# Recognizing a DUF503 protein with a nanobody

A binding site built largely from β-strands poses a mixed chemical problem. A partner must cover aliphatic and aromatic side chains without crowding them, while compensating nearby polar groups for the water they lose. The target here, a DUF503 domain-containing protein from Bacillales, presents such a surface, bordered by loops and a helix. The binder is a nanobody of 116 residues. All structures, and all judgments of whether a mutation helps or harms binding, are computed rather than measured.

Target sequence: MIVYVEVEYQIPDAHSLKEKRAVLQRMITRTKQKFNVSIAEIDHQNVWQRTRLALAVVSSSKPSAEREINNALHFLQSNPAWEQLEVWRDYF

Starting nanobody: QVQLQESGGGLVQAGGSLRLSCVASGRIDSNNIMVWFRQAPGKERKFVAAITSGGTNYAESVKGRFTISRDNAKNTVHLQMNSLKPEDTAVYYCHSFHIGTVEQYWGKGTQVTVSS

Residues are numbered sequentially along each chain. At the outset, the binder's Ile33, Val35, Phe47 and Ala50 gather around target Val58. Its CDR2 loop hydrogen-bonds to target Asn36, Val37 and Val58, while CDR3 covers a patch that includes target Ile2, Tyr4 and Phe92. Each variant is made from the reference, meaning the best design so far, and compared with it.

## The CDR2 rim and its hydrophobic neighbors

In the G54N/V102I variant, predicted binding is stronger than in the starting design. Binder Gly54 offered only a main-chain hydrogen bond to target Val37. Asn54 bonds to the backbone of target Lys32, Phe35 and Val37 and also rests against Lys32. In CDR3, the larger Ile102 keeps valine's contacts with target Tyr4 and Phe92 and reaches Trp88. Either gain could contribute, and both mutations pass into the new reference.

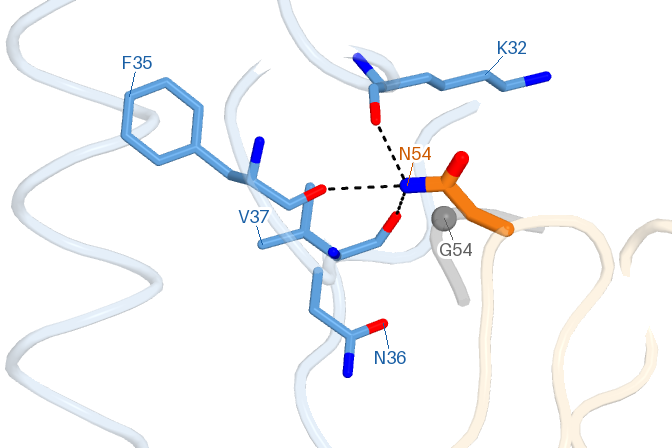
G54N, with the old residue in gray, the new side chain in orange, and target Lys32, Phe35, Asn36 and Val37 in blue. Here and below, any dashes link polar atoms that lie close in one sampled model; a bond that most other predictions lack is treated as absent in the text.

Introducing N31D/N54R sharply decreases the predicted affinity. Binder Asn31 only grazed target Ala40, whereas Asn54 was bonded to the target backbone. A long, positive arginine may be a poor substitute beside target Lys32, but the complex cannot be modelled reliably, so this remains conjecture.

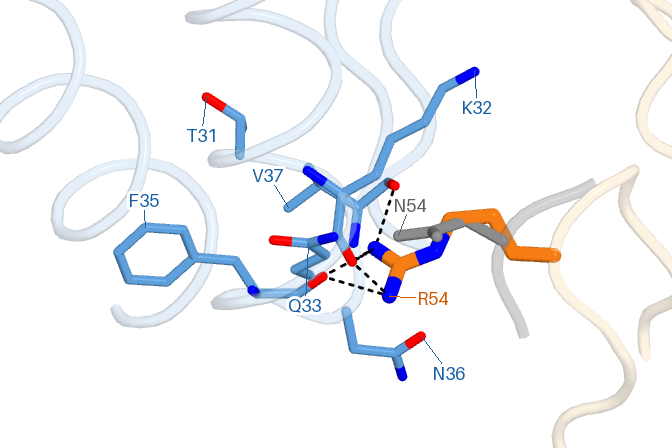
N54R beside target Thr31, Lys32, Gln33, Phe35, Asn36 and Val37.

With V35D/A50V in place, the binder is expected to hold the target far less well. Both original residues touched target Val58, and no dependable arrangement emerges for their replacements. Burying an aspartate in nonpolar surroundings is generally costly, and valine may need more room than binder position 50 affords.

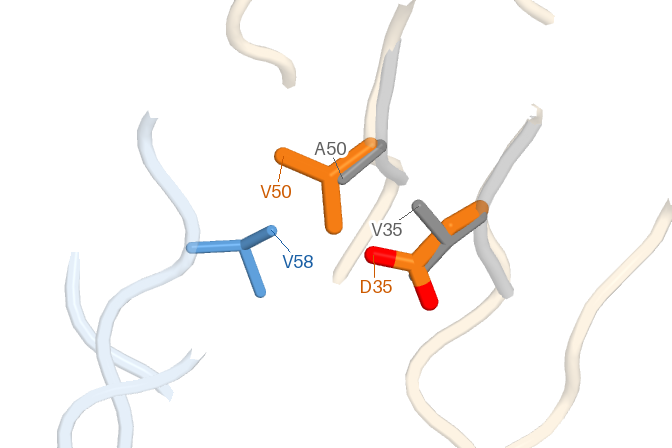
V35D/A50V laid onto the reference pose, next to target Val58.

For the binder carrying S53D, modelled association is favored over the reference. Binder Ser53 scarcely reached target Lys32, but the aspartate carboxylate forms a salt bridge with this helix residue. The mutation stands alone, so the gain belongs to it, most likely through that charge pairing. Asp53 joins the reference.

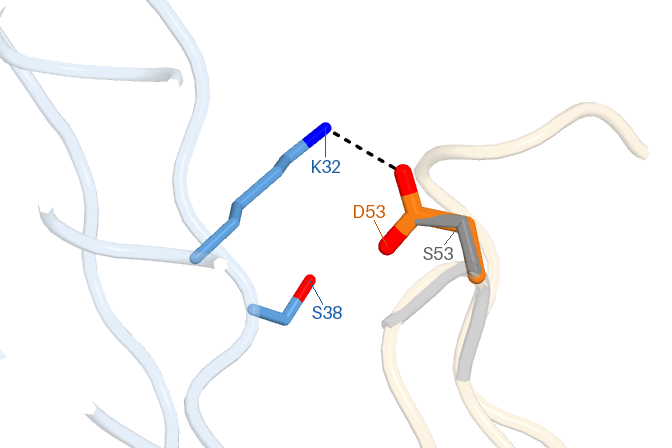
S53D with target Lys32 and Ser38.

## The aromatic patch and the Val58 cluster

In the N54T/F97L variant, computed binding is much weaker than in the reference. The binder gives up both the amide that engaged the target backbone and the ring that lay against target Ile2, Tyr4 and Phe92. Either loss could matter, but the variant's placement is too uncertain to reveal new contacts.

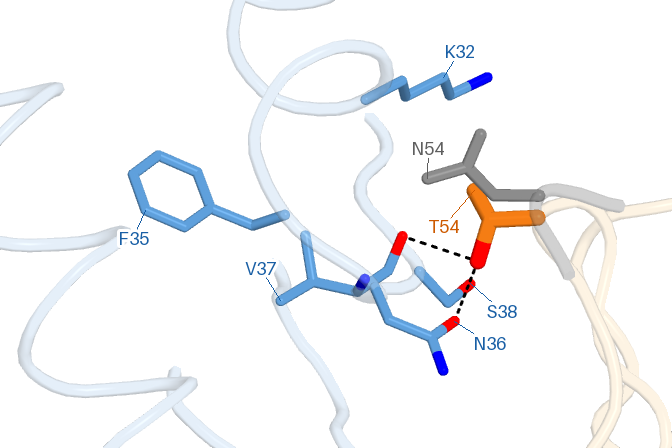
N54T among target Lys32, Phe35, Asn36, Val37 and Ser38.

Introducing N31S/I102S greatly lowers the expected affinity. Binder position 31 loses its marginal contact with target Ala40. Where Ile102 covered target Tyr4, Trp88 and Phe92, serine merely brushes Tyr4 and Glu6. A small hydroxyl side chain probably leaves these aromatic rings poorly covered, and added contacts from binder Ile99 and Gln104 do not compensate.

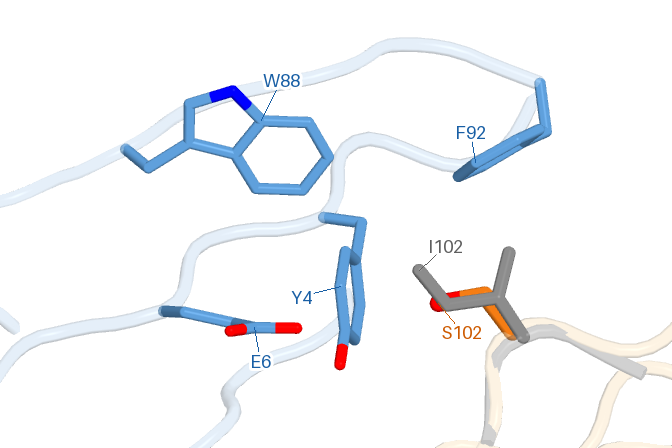
I102S facing target Tyr4, Glu6, Trp88 and Phe92.

With A50I/I102F, the nanobody is predicted to bind far worse. Both mutations add bulk where contact already existed, the first at target Val58 and the second at the aromatic patch. Crowding is plausible, although there is no trustworthy model of the complex to locate it.

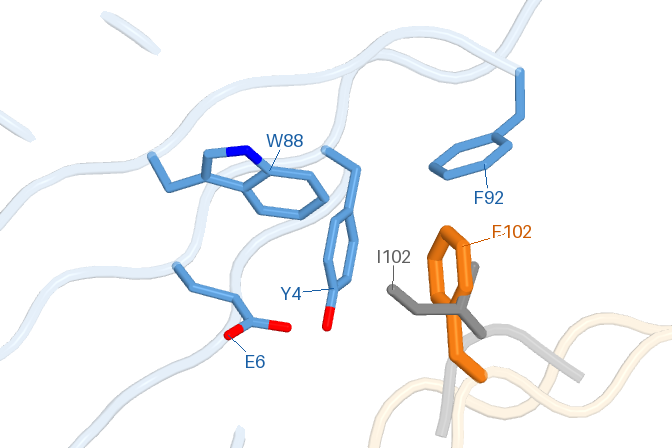
I102F laid onto the reference pose, with target Tyr4, Glu6, Trp88 and Phe92.

For the binder carrying N31E/F97L, computed association is strongly disfavored. Glu31, like the asparagine before it, hardly meets target Ala40. Leu97 retains target Ile2 and Phe92 but loses Tyr4, which suggests that the broad phenyl ring is needed to span the patch. Binder Ile33, Ile99 and Ile102 also part from target Val58, Ile39 and Trp88, respectively.

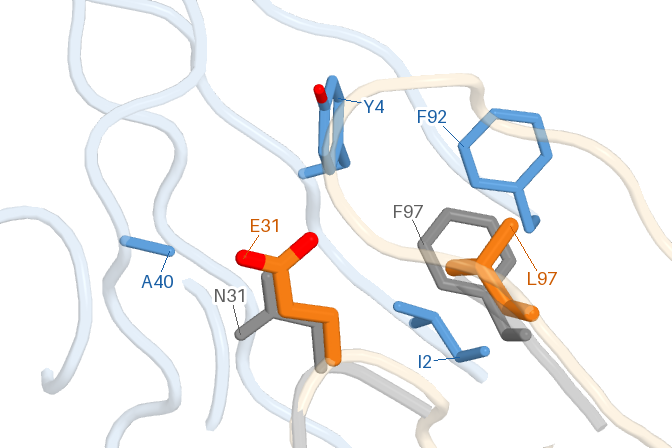
N31E/F97L with target Ile2, Tyr4, Ala40 and Phe92.

In the A50I variant, the modelled interaction is much weaker than in the reference. Isoleucine still touches target Val58, as alanine did, but binder Ile33 no longer does. The hydrogen bonds from binder Thr56 to target Asn36 and from binder Asn57 to the Val58 backbone also disappear. The larger side chain seems to act as a wedge, keeping its own contact at its neighbors' expense.

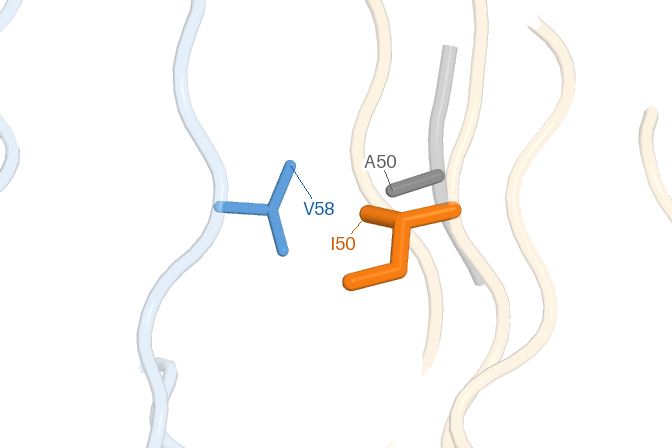
A50I next to target Val58.

Introducing A50I/F97V reduces predicted affinity steeply. The mutations enlarge the side chain facing target Val58 and shrink the one spanning target Ile2, Tyr4 and Phe92, and no convincing bound structure results. Because A50I is already very damaging alone, the cost of Val97 cannot be read from this pair.

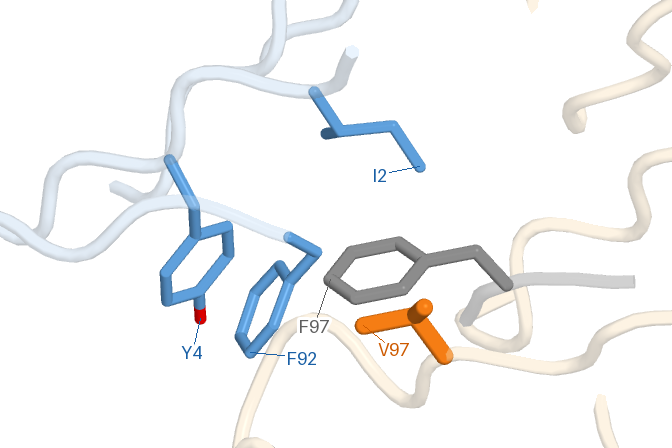
F97V with target Ile2, Tyr4 and Phe92.

## The strand face and the edge at Lys32

With N54I/I99L in place, binding is expected to be far poorer. Binder Ile54 leans on target Lys32 and Val37 but cannot reproduce asparagine's hydrogen bonds. Leu99 preserves the contacts with target Tyr4 and Ser38, including a backbone hydrogen bond to Tyr4, while trading Ile39 for Ala54 and Ala56. Binder Thr56 also loses target Asn36, and binder Ile102 loses Trp88, so both loops may share in the decline.

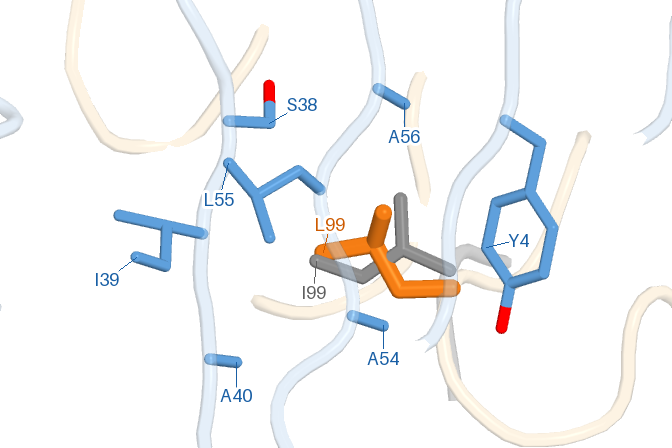
I99L with target residues including Tyr4, Ser38, Ile39, Ala54 and Ala56.

For the binder carrying the reversion N54G, predicted association is heavily disfavored. Asparagine's bonds to the backbone of target Lys32, Phe35 and Val37 vanish, and glycine makes no lasting contact in their place. A new contact between binder Ile99 and target Ala40 does not offset this. The single mutation isolates the importance of the Asn54 side chain in this reference.

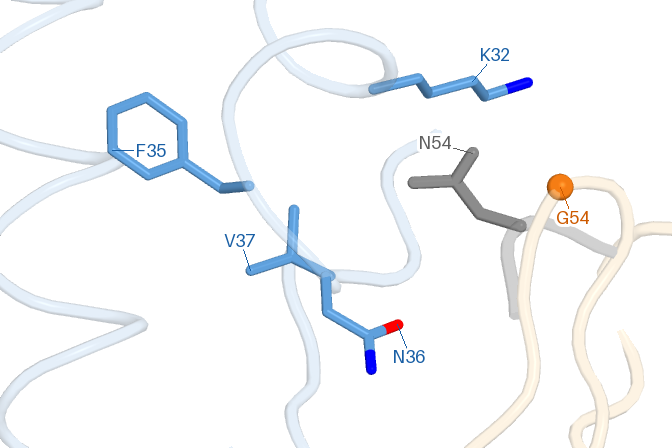
N54G beside target Lys32, Phe35, Asn36 and Val37.

In the D53S/Q104H variant, computed binding is far weaker. Binder His104 settles against target Phe92, which glutamine only skimmed, but Ser53 forfeits the salt bridge to target Lys32. Binder Ile99 also withdraws from target Ser38 and Ile39. Given the earlier benefit of S53D, the missing charge is a likely contributor, though histidine may carry its own cost.

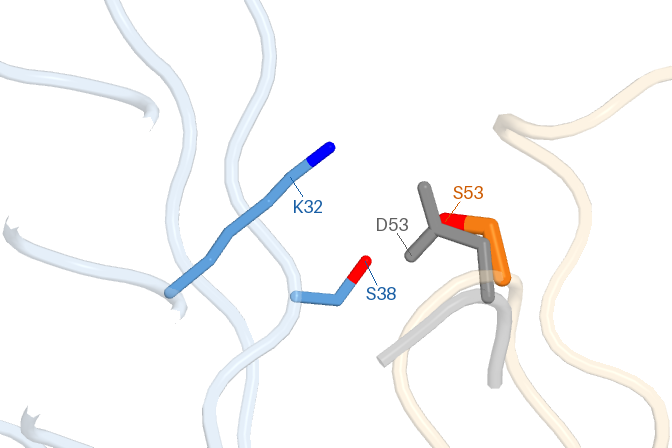
D53S with target Lys32 and Ser38.

## Around Val58 and the adjoining loop

Introducing V35L/N57S increases the predicted affinity. The longer Leu35 contacts target Ile2 instead of Val58. Binder Ser57 keeps the hydrogen bond that asparagine made to the Val58 backbone and also fits against that residue. Together they appear to extend coverage without sacrificing the polar bond. Their contributions are not separated, and both enter the reference.

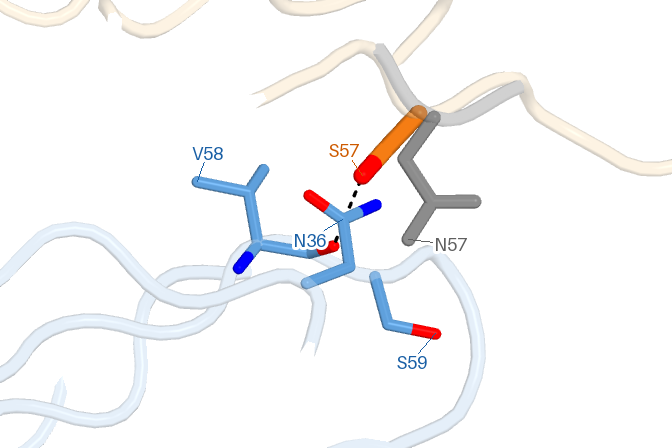
N57S with target Asn36, Val58 and Ser59.

With N54M/S57I, the nanobody is expected to bind less well. Met54 touches target Lys32 and Val37, and Ile57 touches target Val58, but both positions lose their hydrogen bonds to the target backbone. Nearby, binder Phe47, Thr52 and Thr56 lose contacts, while Asp53 gains a hydrogen bond to target Ser38 and Ile99 reaches target Ala56. Nonpolar contact seems an incomplete replacement for the lost bonds.

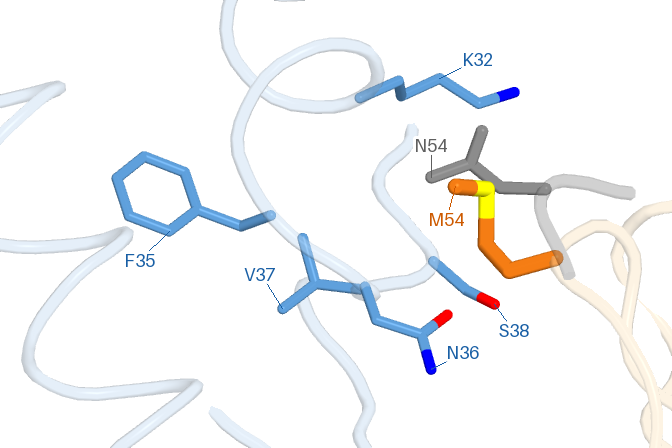
N54M among target Lys32, Phe35, Asn36, Val37 and Ser38.

For the binder carrying N54D/I99F, modelled association is much less favorable than for the reference. Asp54 forms a salt bridge with target Lys32, but binder Asp53 loses its own. Asparagine's backbone bonds also go, as befits a carboxylate that cannot donate hydrogen bonds, and binder Thr52 and Thr56 disengage from target Ser38 and Asn36. Phe99 keeps target Tyr4 and Ser38 but exchanges Ile39 for Ala54 and Ala56, much as leucine did. Either mutation may contribute to the loss.

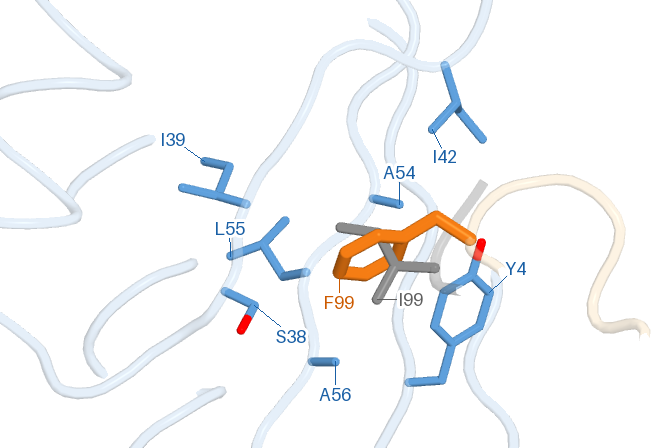
I99F with target residues including Tyr4, Ser38, Ile39, Ala54 and Ala56.

## The assembled interface

The best design overall carries V35L/S53D/G54N/N57S/V102I. It is predicted to bind far better than the starting nanobody, and its interface is modelled with confidence.

Final nanobody: QVQLQESGGGLVQAGGSLRLSCVASGRIDSNNIMLWFRQAPGKERKFVAAITDNGTSYAESVKGRFTISRDNAKNTVHLQMNSLKPEDTAVYYCHSFHIGTIEQYWGKGTQVTVSS

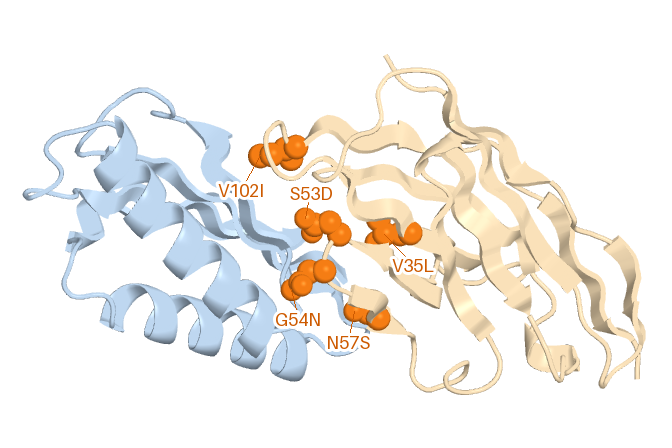
The final complex, with the target in pale blue, the binder in pale orange, and side chains that differ from the start as orange spheres.

At the target's polar edge, the predictions favor a division of labor in CDR2: Asp53 pairs with the charge of target Lys32, while the neutral amide of Asn54 bonds to the nearby backbone. Single mutations support both choices. Around target Val58, they favor a small Ala50, also tested alone, within a hydrophobic group of binder Ile33 and Phe47. A compact, hydrogen-bonding Ser57 and a Leu35 that reaches target Ile2 are favored as a pair.

Over the target's aromatic patch and strand face, the preferred binder residues are an aromatic Phe97 and branched aliphatic Ile99 and Ile102, although this evidence comes from paired mutations. The predictions argue most directly against adding bulk at binder position 50 or giving up Asp53 or Asn54. More tentatively, they discourage a negative charge at 35, a nonpolar residue at 57, a smaller one at 97, leucine or phenylalanine at 99, and either a small polar or a large aromatic side chain at 102.